Biochemist: The target is an EthD family reductase: MIRITGTYVWREGARFDHETYEREHMALTRELLTPLGLTRLEAERFLHPKGPRAGEPVAATNAYFASLEQAQAALAQAGAQLAAHVAQYTDLQPQLRLSQLTSIA

The starting design is an antibody Fv, numbered sequentially along each chain: VH: QVQLVQSGAEVKKPGSSVKVSCKASGGIFRHFIIHWVRQAPGQGLEWMGEILIGYDETDYNQRFKGRVTITADESTSTAYMELSSLRSEDTAVYYCARRPRYSFFNFLDIWGQGTLVTVSS VL: DIVMTQTPLSLSVTPGQPASISCRSSQSLENEGGLNSLHWYLQKPGQSPQLLIYEGFMQYSGVPDRFSGSGSGTDFTLKISRVEAEDVGVYYCMQSLQSPWTFGQGTKLEIK

Predicted structure:
Amino acid sequence: MIRITGTYVWREGARFDHETYEREHMALTRELLTPLGLTRLEAERFLHPKGPRAGEPVAATNAYFASLEQAQAALAQAGAQLAAHVAQYTDLQPQLRLSQLTSIA
Amino acid sequence: QVQLVQSGAEVKKPGSSVKVSCKASGGIFRHFIIHWVRQAPGQGLEWMGEILIGYDETDYNQRFKGRVTITADESTSTAYMELSSLRSEDTAVYYCARRPRYSFFNFLDIWGQGTLVTVSS
Amino acid sequence: DIVMTQTPLSLSVTPGQPASISCRSSQSLENEGGLNSLHWYLQKPGQSPQLLIYEGFMQYSGVPDRFSGSGSGTDFTLKISRVEAEDVGVYYCMQSLQSPWTFGQGTKLEIK
């Protein structure tokens, strides 16, 4: 199983609209990635009771695929459109990571 | 839909300066990162620098050692590249190209048509 | 600076035949996320460069399926499965892992 993770790291003075991200961006992500082999999609909101400090993560998207080829094709086909939507909820740029998962439990 | 249109060809003398413009249409200009790349006749591509429009932040190729200045004017959606102390080896086509600030990847997807700058006595 | 080395520098191909262009970098282009900051451009005669492949393997919008990219780390390949007359031009690889961004020398593709 392959996971694509996009993490938003706080910068002083940044804007992050969690409601638009969780509602609109996640809906778009699901719509675009489902026909491309998406098996699971998660949005993380990192908890900061006193607000985030610079360098701390505030949100992350986790998208799951059965194979590396499917994950790469999804980035190639949908990445530009997904990236274009980011400005609607944040002025942060997500940091992307690909990982291979082994299910233990 | 996004287009970059550059200023016309220029002929310059050694020791002078040139300022090339790059006007954007379509998209949201302050969400662009504008890069400048040059190509001497019959040669390859050479990256000169970039500007993050919304932040007015620049990064330059050290090969140009302060001869290059990249600026932008958001009110006209125009980026500029100025090269000073011109030499004959600065004869080249100068391209502007953009990267969307919110792109997941660092590539140049839209290029201007190029501006020929000829430096001769 | 990261040095980008392309081979061959010139290629003459019969229409309908495949072509392969290699790009080698002086250091790994893999970032911490496991992605490679390597891109392929085509400059057709008299035109600006146009993006073909990004991140080593991803096709840019509107690029024909006969263009594909592969490789990782320091070794990357652009393949054209069936060369057409419109594919004539100079192909460049470029790295954007670190400043200054650098290009390969270019590979000129011609039709036999």

How does it sit?

Structural biologist: The structures and binding outcomes here all come from a structure prediction model, not from measurement. In CDR-H3, heavy F104 nestles among target G79, L82, A83, V86, P94 and L96, while heavy Y102 lies against target V86, A87 and D91. CDR-L1 meets the target strand at L96 and L98, and CDR-L2 rests on helical target residues Q72, L75 and A76.

Biochemist: With that as the baseline, what does heavy R101->Y do?

Structural biologist: It is predicted to be damaging. The arginine hydrogen-bonds to the backbone of target D91, despite sitting near the similarly charged target R11. The mutant cannot be placed reliably, so what tyrosine does instead is unclear.

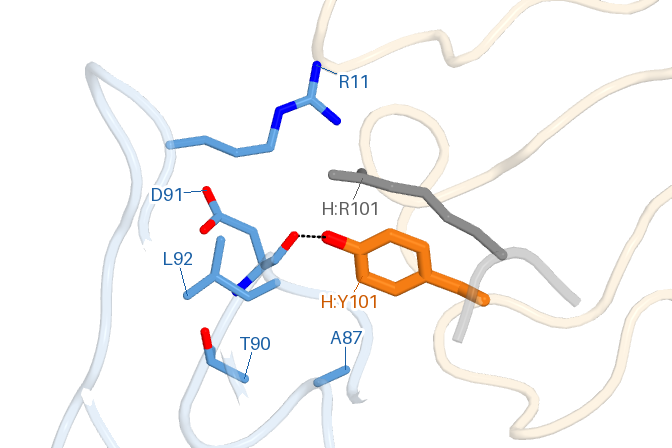
Heavy R101->Y near target R11 and D91, with the old side chain gray, the new one orange and target residues blue. The close-ups each come from a single predicted structure, whose polar contacts are dashed; the discussion ignores those that don't recur across predictions.

Biochemist: And heavy Y55->G?

Structural biologist: That is expected to hurt. This CDR-H2 tyrosine only grazes target R11 and D91, yet with glycine the binding mode becomes uncertain. Such faint contacts hardly explain the loss.

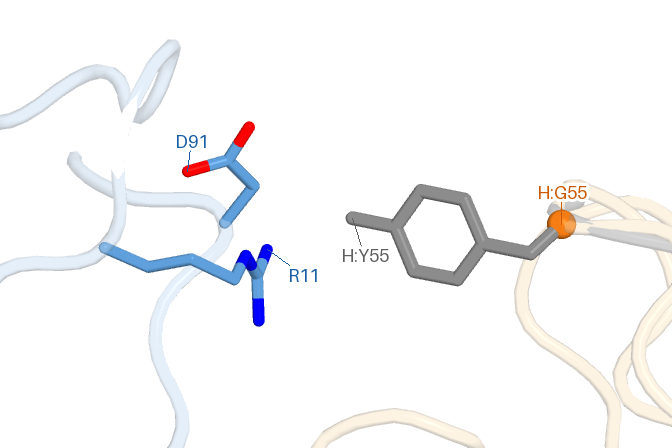
Heavy Y55->G laid onto the baseline pose, beside target R11 and D91.

Biochemist: What about heavy F104->I?

Structural biologist: The predicted effect is negative, and no dependable pose emerges. Phenylalanine spans a hydrophobic patch from target L82 to L96, which the smaller, branched isoleucine probably cannot cover.

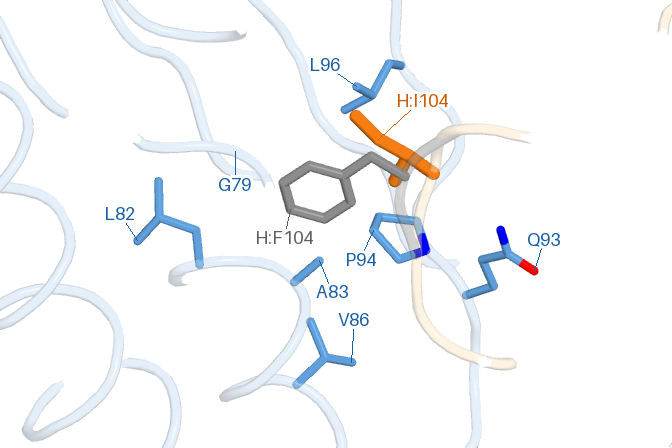
Heavy F104->I laid onto the baseline pose, among target L82, V86, P94 and L96.

Biochemist: How does heavy Y102->R / light L35->D fare?

Structural biologist: It is expected to be a weaker binder. Charges replace a ring lying on target V86, A87 and D91 and a leucine touching target L96 and L98, and the docking becomes unclear. Burying charge is generally costly, but neither substitution can be blamed separately.

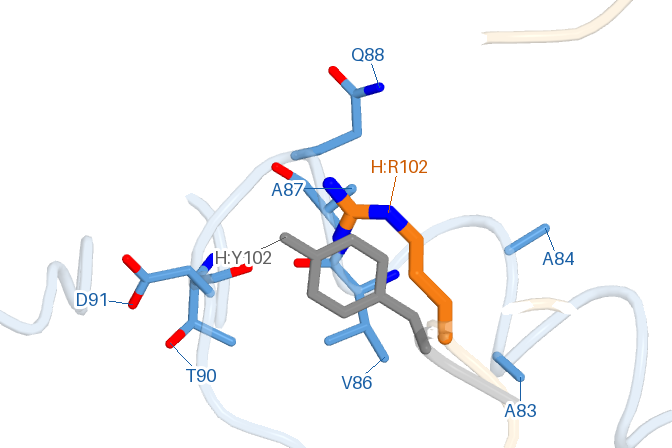
Heavy Y102->R laid onto the baseline pose, near target V86, A87 and D91.

Biochemist: What does light L35->F do?

Structural biologist: It is predicted to be highly advantageous, and becomes the baseline. Phenylalanine keeps leucine's contacts with target L96 and L98 and also reaches target L75 and R97, so the broader ring seems to fill the space between helix and strand. Elsewhere, heavy Y55 gains a hydrogen bond to target D91.

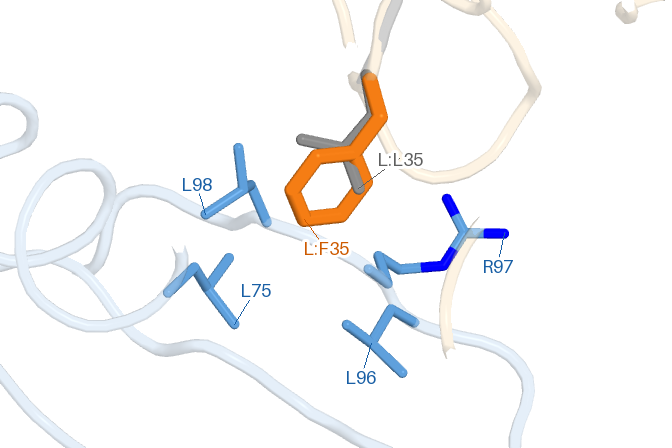
Light L35->F with target L75, L96, R97 and L98.

Biochemist: And heavy R101->Y on this baseline?

Structural biologist: It is expected to hurt badly. Arginine here only brushes target D91 and Q93. Tyrosine leans on that glutamine and hydrogen-bonds to it through its own backbone, but heavy Y55 loses its bond to target D91. That trade does not readily explain so large a drop.

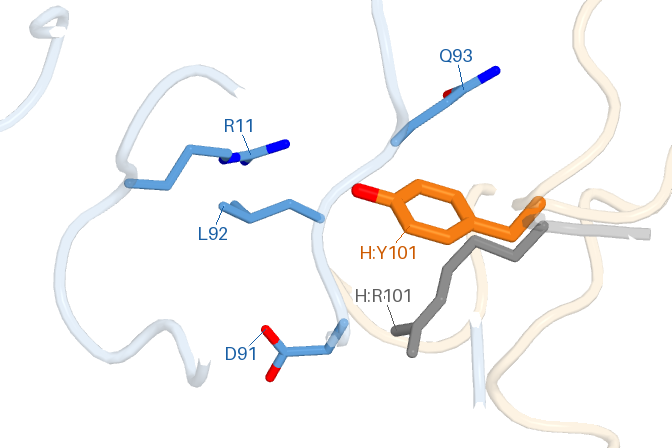
Heavy R101->Y with target R11, D91, L92 and Q93.

Biochemist: What happens with light G34->Y?

Structural biologist: The predicted effect is strongly negative. This CDR-L1 glycine just reaches target L98, and the mutant has no trustworthy placement. The loop may lack room for a ring, or need glycine's flexibility.

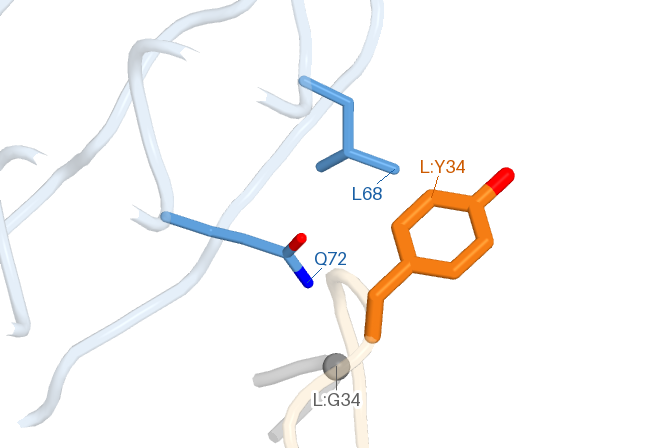
Light G34->Y with target L68 and Q72.

Biochemist: And next door, light G33->E?

Structural biologist: That is predicted to be severely damaging. Glycine's backbone hydrogen-bonds to the backbone of target L98. With glutamate the pose is uncertain, perhaps because a side chain disturbs this close approach.

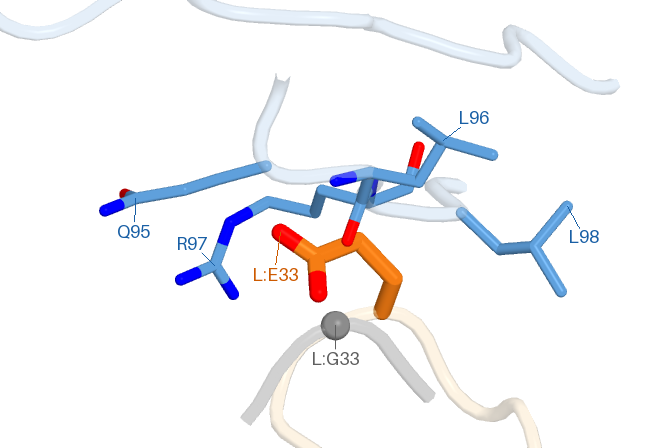
Light G33->E laid onto the baseline pose, beside target Q95 to L98.

Biochemist: What about heavy R99->Q / heavy R101->Y?

Structural biologist: The pair is expected to help, and is carried forward. Heavy R99 skims target Q93, whereas glutamine makes no lasting contact. Heavy Y101 replaces arginine's glancing touches with packing against target D91 and Q93, and hydrogen-bonds to both, though the bond from heavy Y55 to target D91 goes. Tyrosine alone is unfavorable on the same baseline, so its effect depends on heavy position 99. Glutamine may let the loop settle differently, but no mutant shows its effect alone.

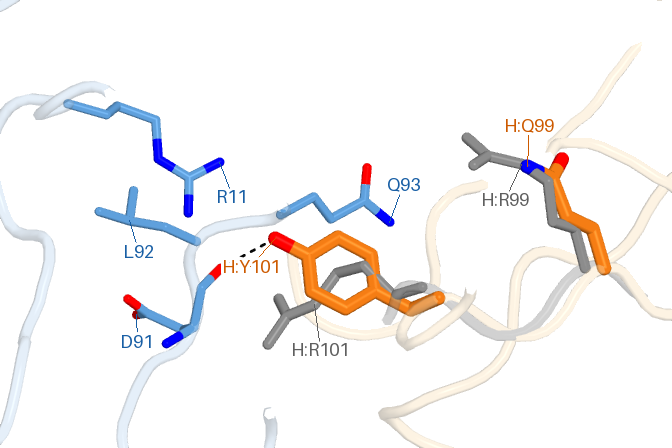
Heavy R99->Q / heavy R101->Y with target R11, D91, L92 and Q93.

Biochemist: How does heavy Y55->H compare?

Structural biologist: It is predicted to be tolerated, with no real change, so the baseline keeps tyrosine. That ring now rests against target R11 and hydrogen-bonds to it, while histidine scarcely reaches it. Those contacts appear dispensable.

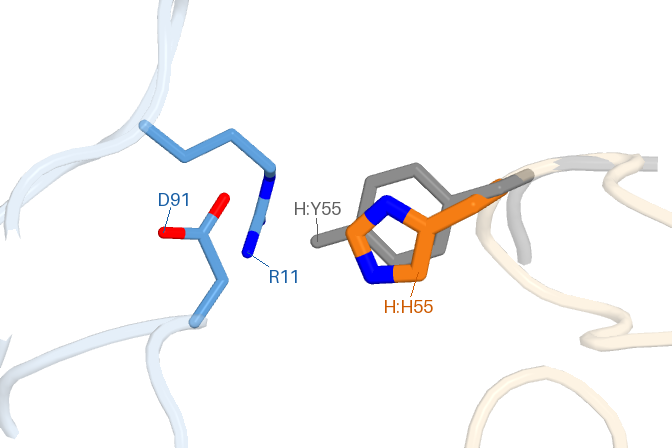
Heavy Y55->H with target R11 and D91.

Biochemist: And light G33->A?

Structural biologist: This mutant is expected to be a much weaker binder. Glycine's backbone pairing with target L98 gives way to an unresolved pose. Even a methyl group seems too much, suggesting tight space or a backbone shape that favors glycine.

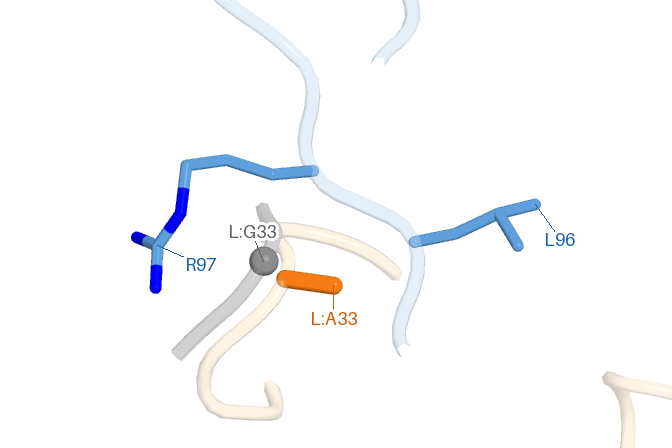
Light G33->A laid onto the baseline pose, beside target L96 and R97.

Biochemist: What does heavy Y102->I do?

Structural biologist: It is predicted to be very damaging. Tyrosine covers target V86, A87 and D91, and now hydrogen-bonds to the backbone of target T90. The mutant cannot be positioned with confidence, plausibly because isoleucine lacks both the flat ring and the hydroxyl.

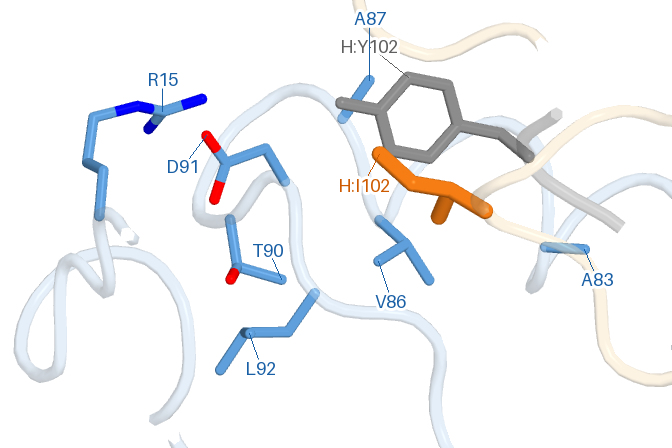
Heavy Y102->I with target V86, A87, T90 and D91.

Biochemist: And heavy P100->D?

Structural biologist: The predicted effect is positive, and the substitution joins the baseline. Neither residue touches the target consistently, so contacts do not explain it. Replacing proline might relax CDR-H3, or the added negative charge might suit its surroundings.

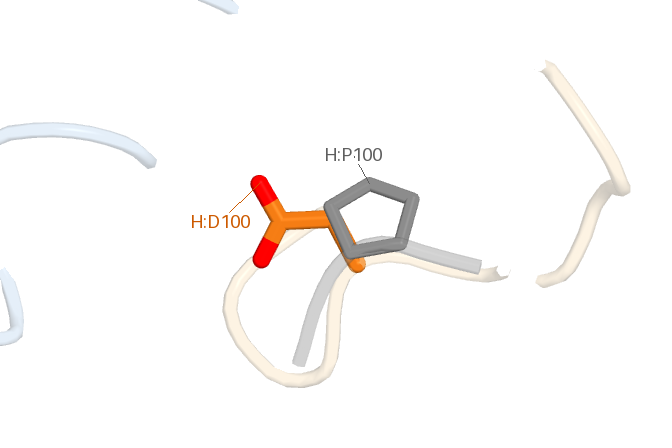
Heavy P100->D, with no target residue close enough to draw.

Biochemist: What about light G56->S?

Structural biologist: The predicted effect is neutral, and the baseline stands. This CDR-L2 position makes no persistent target contact as glycine or serine, which probably leaves room for a small side chain.

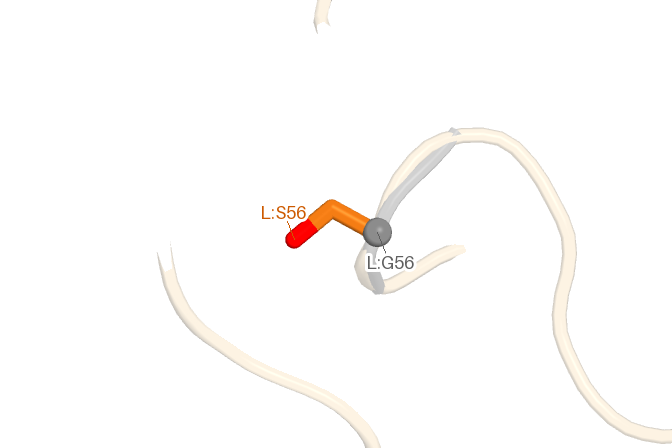
Light G56->S, with no target residue close enough to draw.

Biochemist: How does heavy Y102->Q fare?

Structural biologist: It is expected to hurt greatly. Glutamine holds neither tyrosine's packing nor its bond to target T90, and heavy Y55 and Y101 lose the hydrogen bonds they make to the target D91 backbone in this baseline. Taken with isoleucine, this suggests that tyrosine anchors the region.

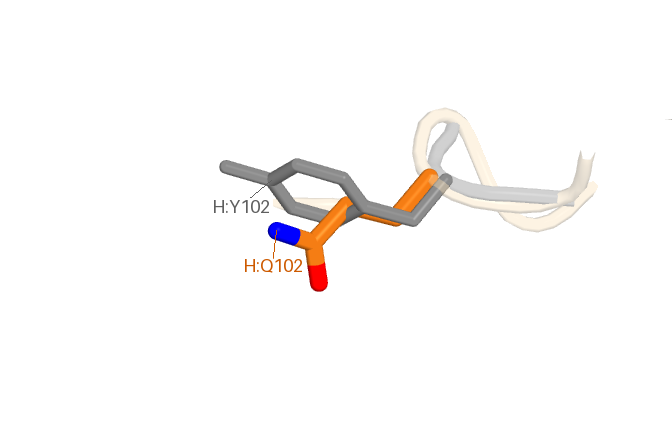
Heavy Y102->Q, with the old binder laid onto the new pose and no target residue close enough to draw.

Biochemist: And light G33->E on the current baseline?

Structural biologist: The predicted effect is again sharply negative. Glycine still pairs with target L98, while glutamate leaves the placement in doubt. The CDR-H3 changes apparently do not loosen this constraint.

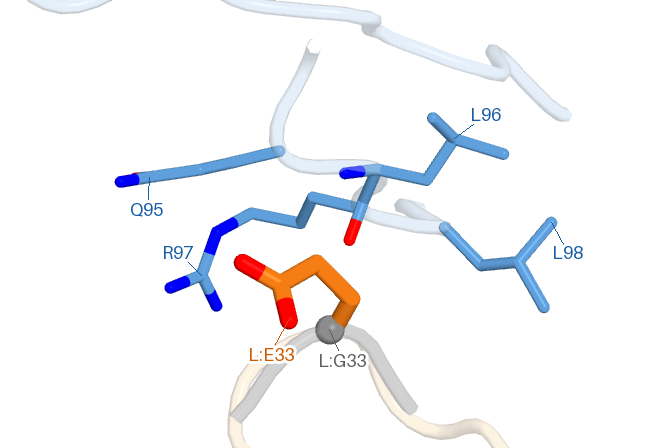
Light G33->E laid onto the baseline pose, beside target Q95 to L98.

Biochemist: What about light G33->N?

Structural biologist: It is expected to be a far weaker binder. Yet asparagine keeps the backbone bond to target L98, presses against target L96 and R97, and hydrogen-bonds to the latter, while light M58 gains contact with target L75. The contacts do not explain the result, but strain in a loop shaped for glycine would fit alanine, glutamate and asparagine alike.

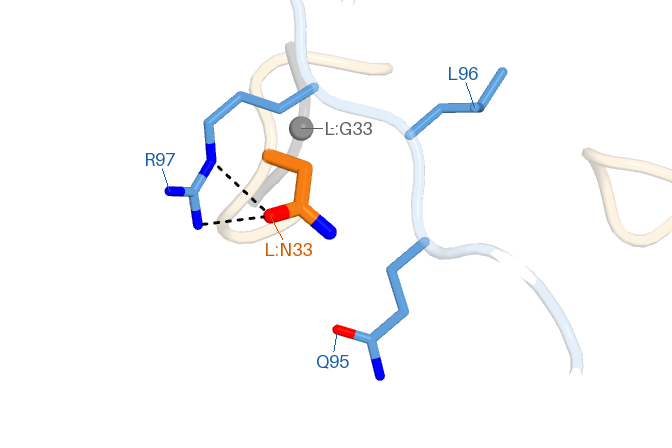
Light G33->N with target Q95, L96 and R97.

Biochemist: Which design comes out best overall?

Structural biologist: The one carrying heavy R99->Q / heavy P100->D / heavy R101->Y / light L35->F. It is predicted to be a much stronger binder than the start, with a confidently modelled interface.

Its sequence is: VH: QVQLVQSGAEVKKPGSSVKVSCKASGGIFRHFIIHWVRQAPGQGLEWMGEILIGYDETDYNQRFKGRVTITADESTSTAYMELSSLRSEDTAVYYCARQDYYSFFNFLDIWGQGTLVTVSS VL: DIVMTQTPLSLSVTPGQPASISCRSSQSLENEGGFNSLHWYLQKPGQSPQLLIYEGFMQYSGVPDRFSGSGSGTDFTLKISRVEAEDVGVYYCMQSLQSPWTFGQGTKLEIK

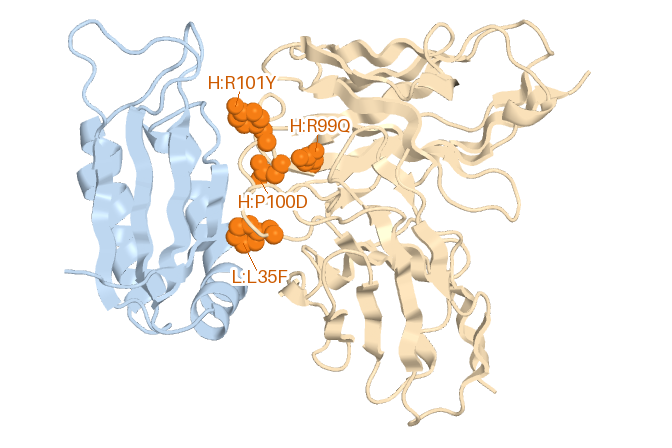
The whole final complex, with the target pale blue, the binder pale orange and side chains that differ from the start as orange spheres.

Biochemist: So what does this target want from a binder?

Structural biologist: The predictions favor aromatic rings on its largely hydrophobic surface: light F35 between target L75 and the L96 to L98 strand, heavy F104 between target L82 and L96, and heavy Y102 over target V86 and A87, bonding to the T90 backbone. They favor glycine at light 33, for backbone pairing with target L98, and at neighboring light 34. Heavy Y101 suits the target loop at D91 and Q93 when heavy Q99 accompanies it, and aspartate is preferred to proline between them. Heavy 55 accepts tyrosine or histidine, though glycine is disfavored in the starting design.

They argue against trading the rings at heavy 102 and 104 for smaller, nonaromatic side chains, and against replacing those CDR-L1 glycines, even when the replacement adds contacts.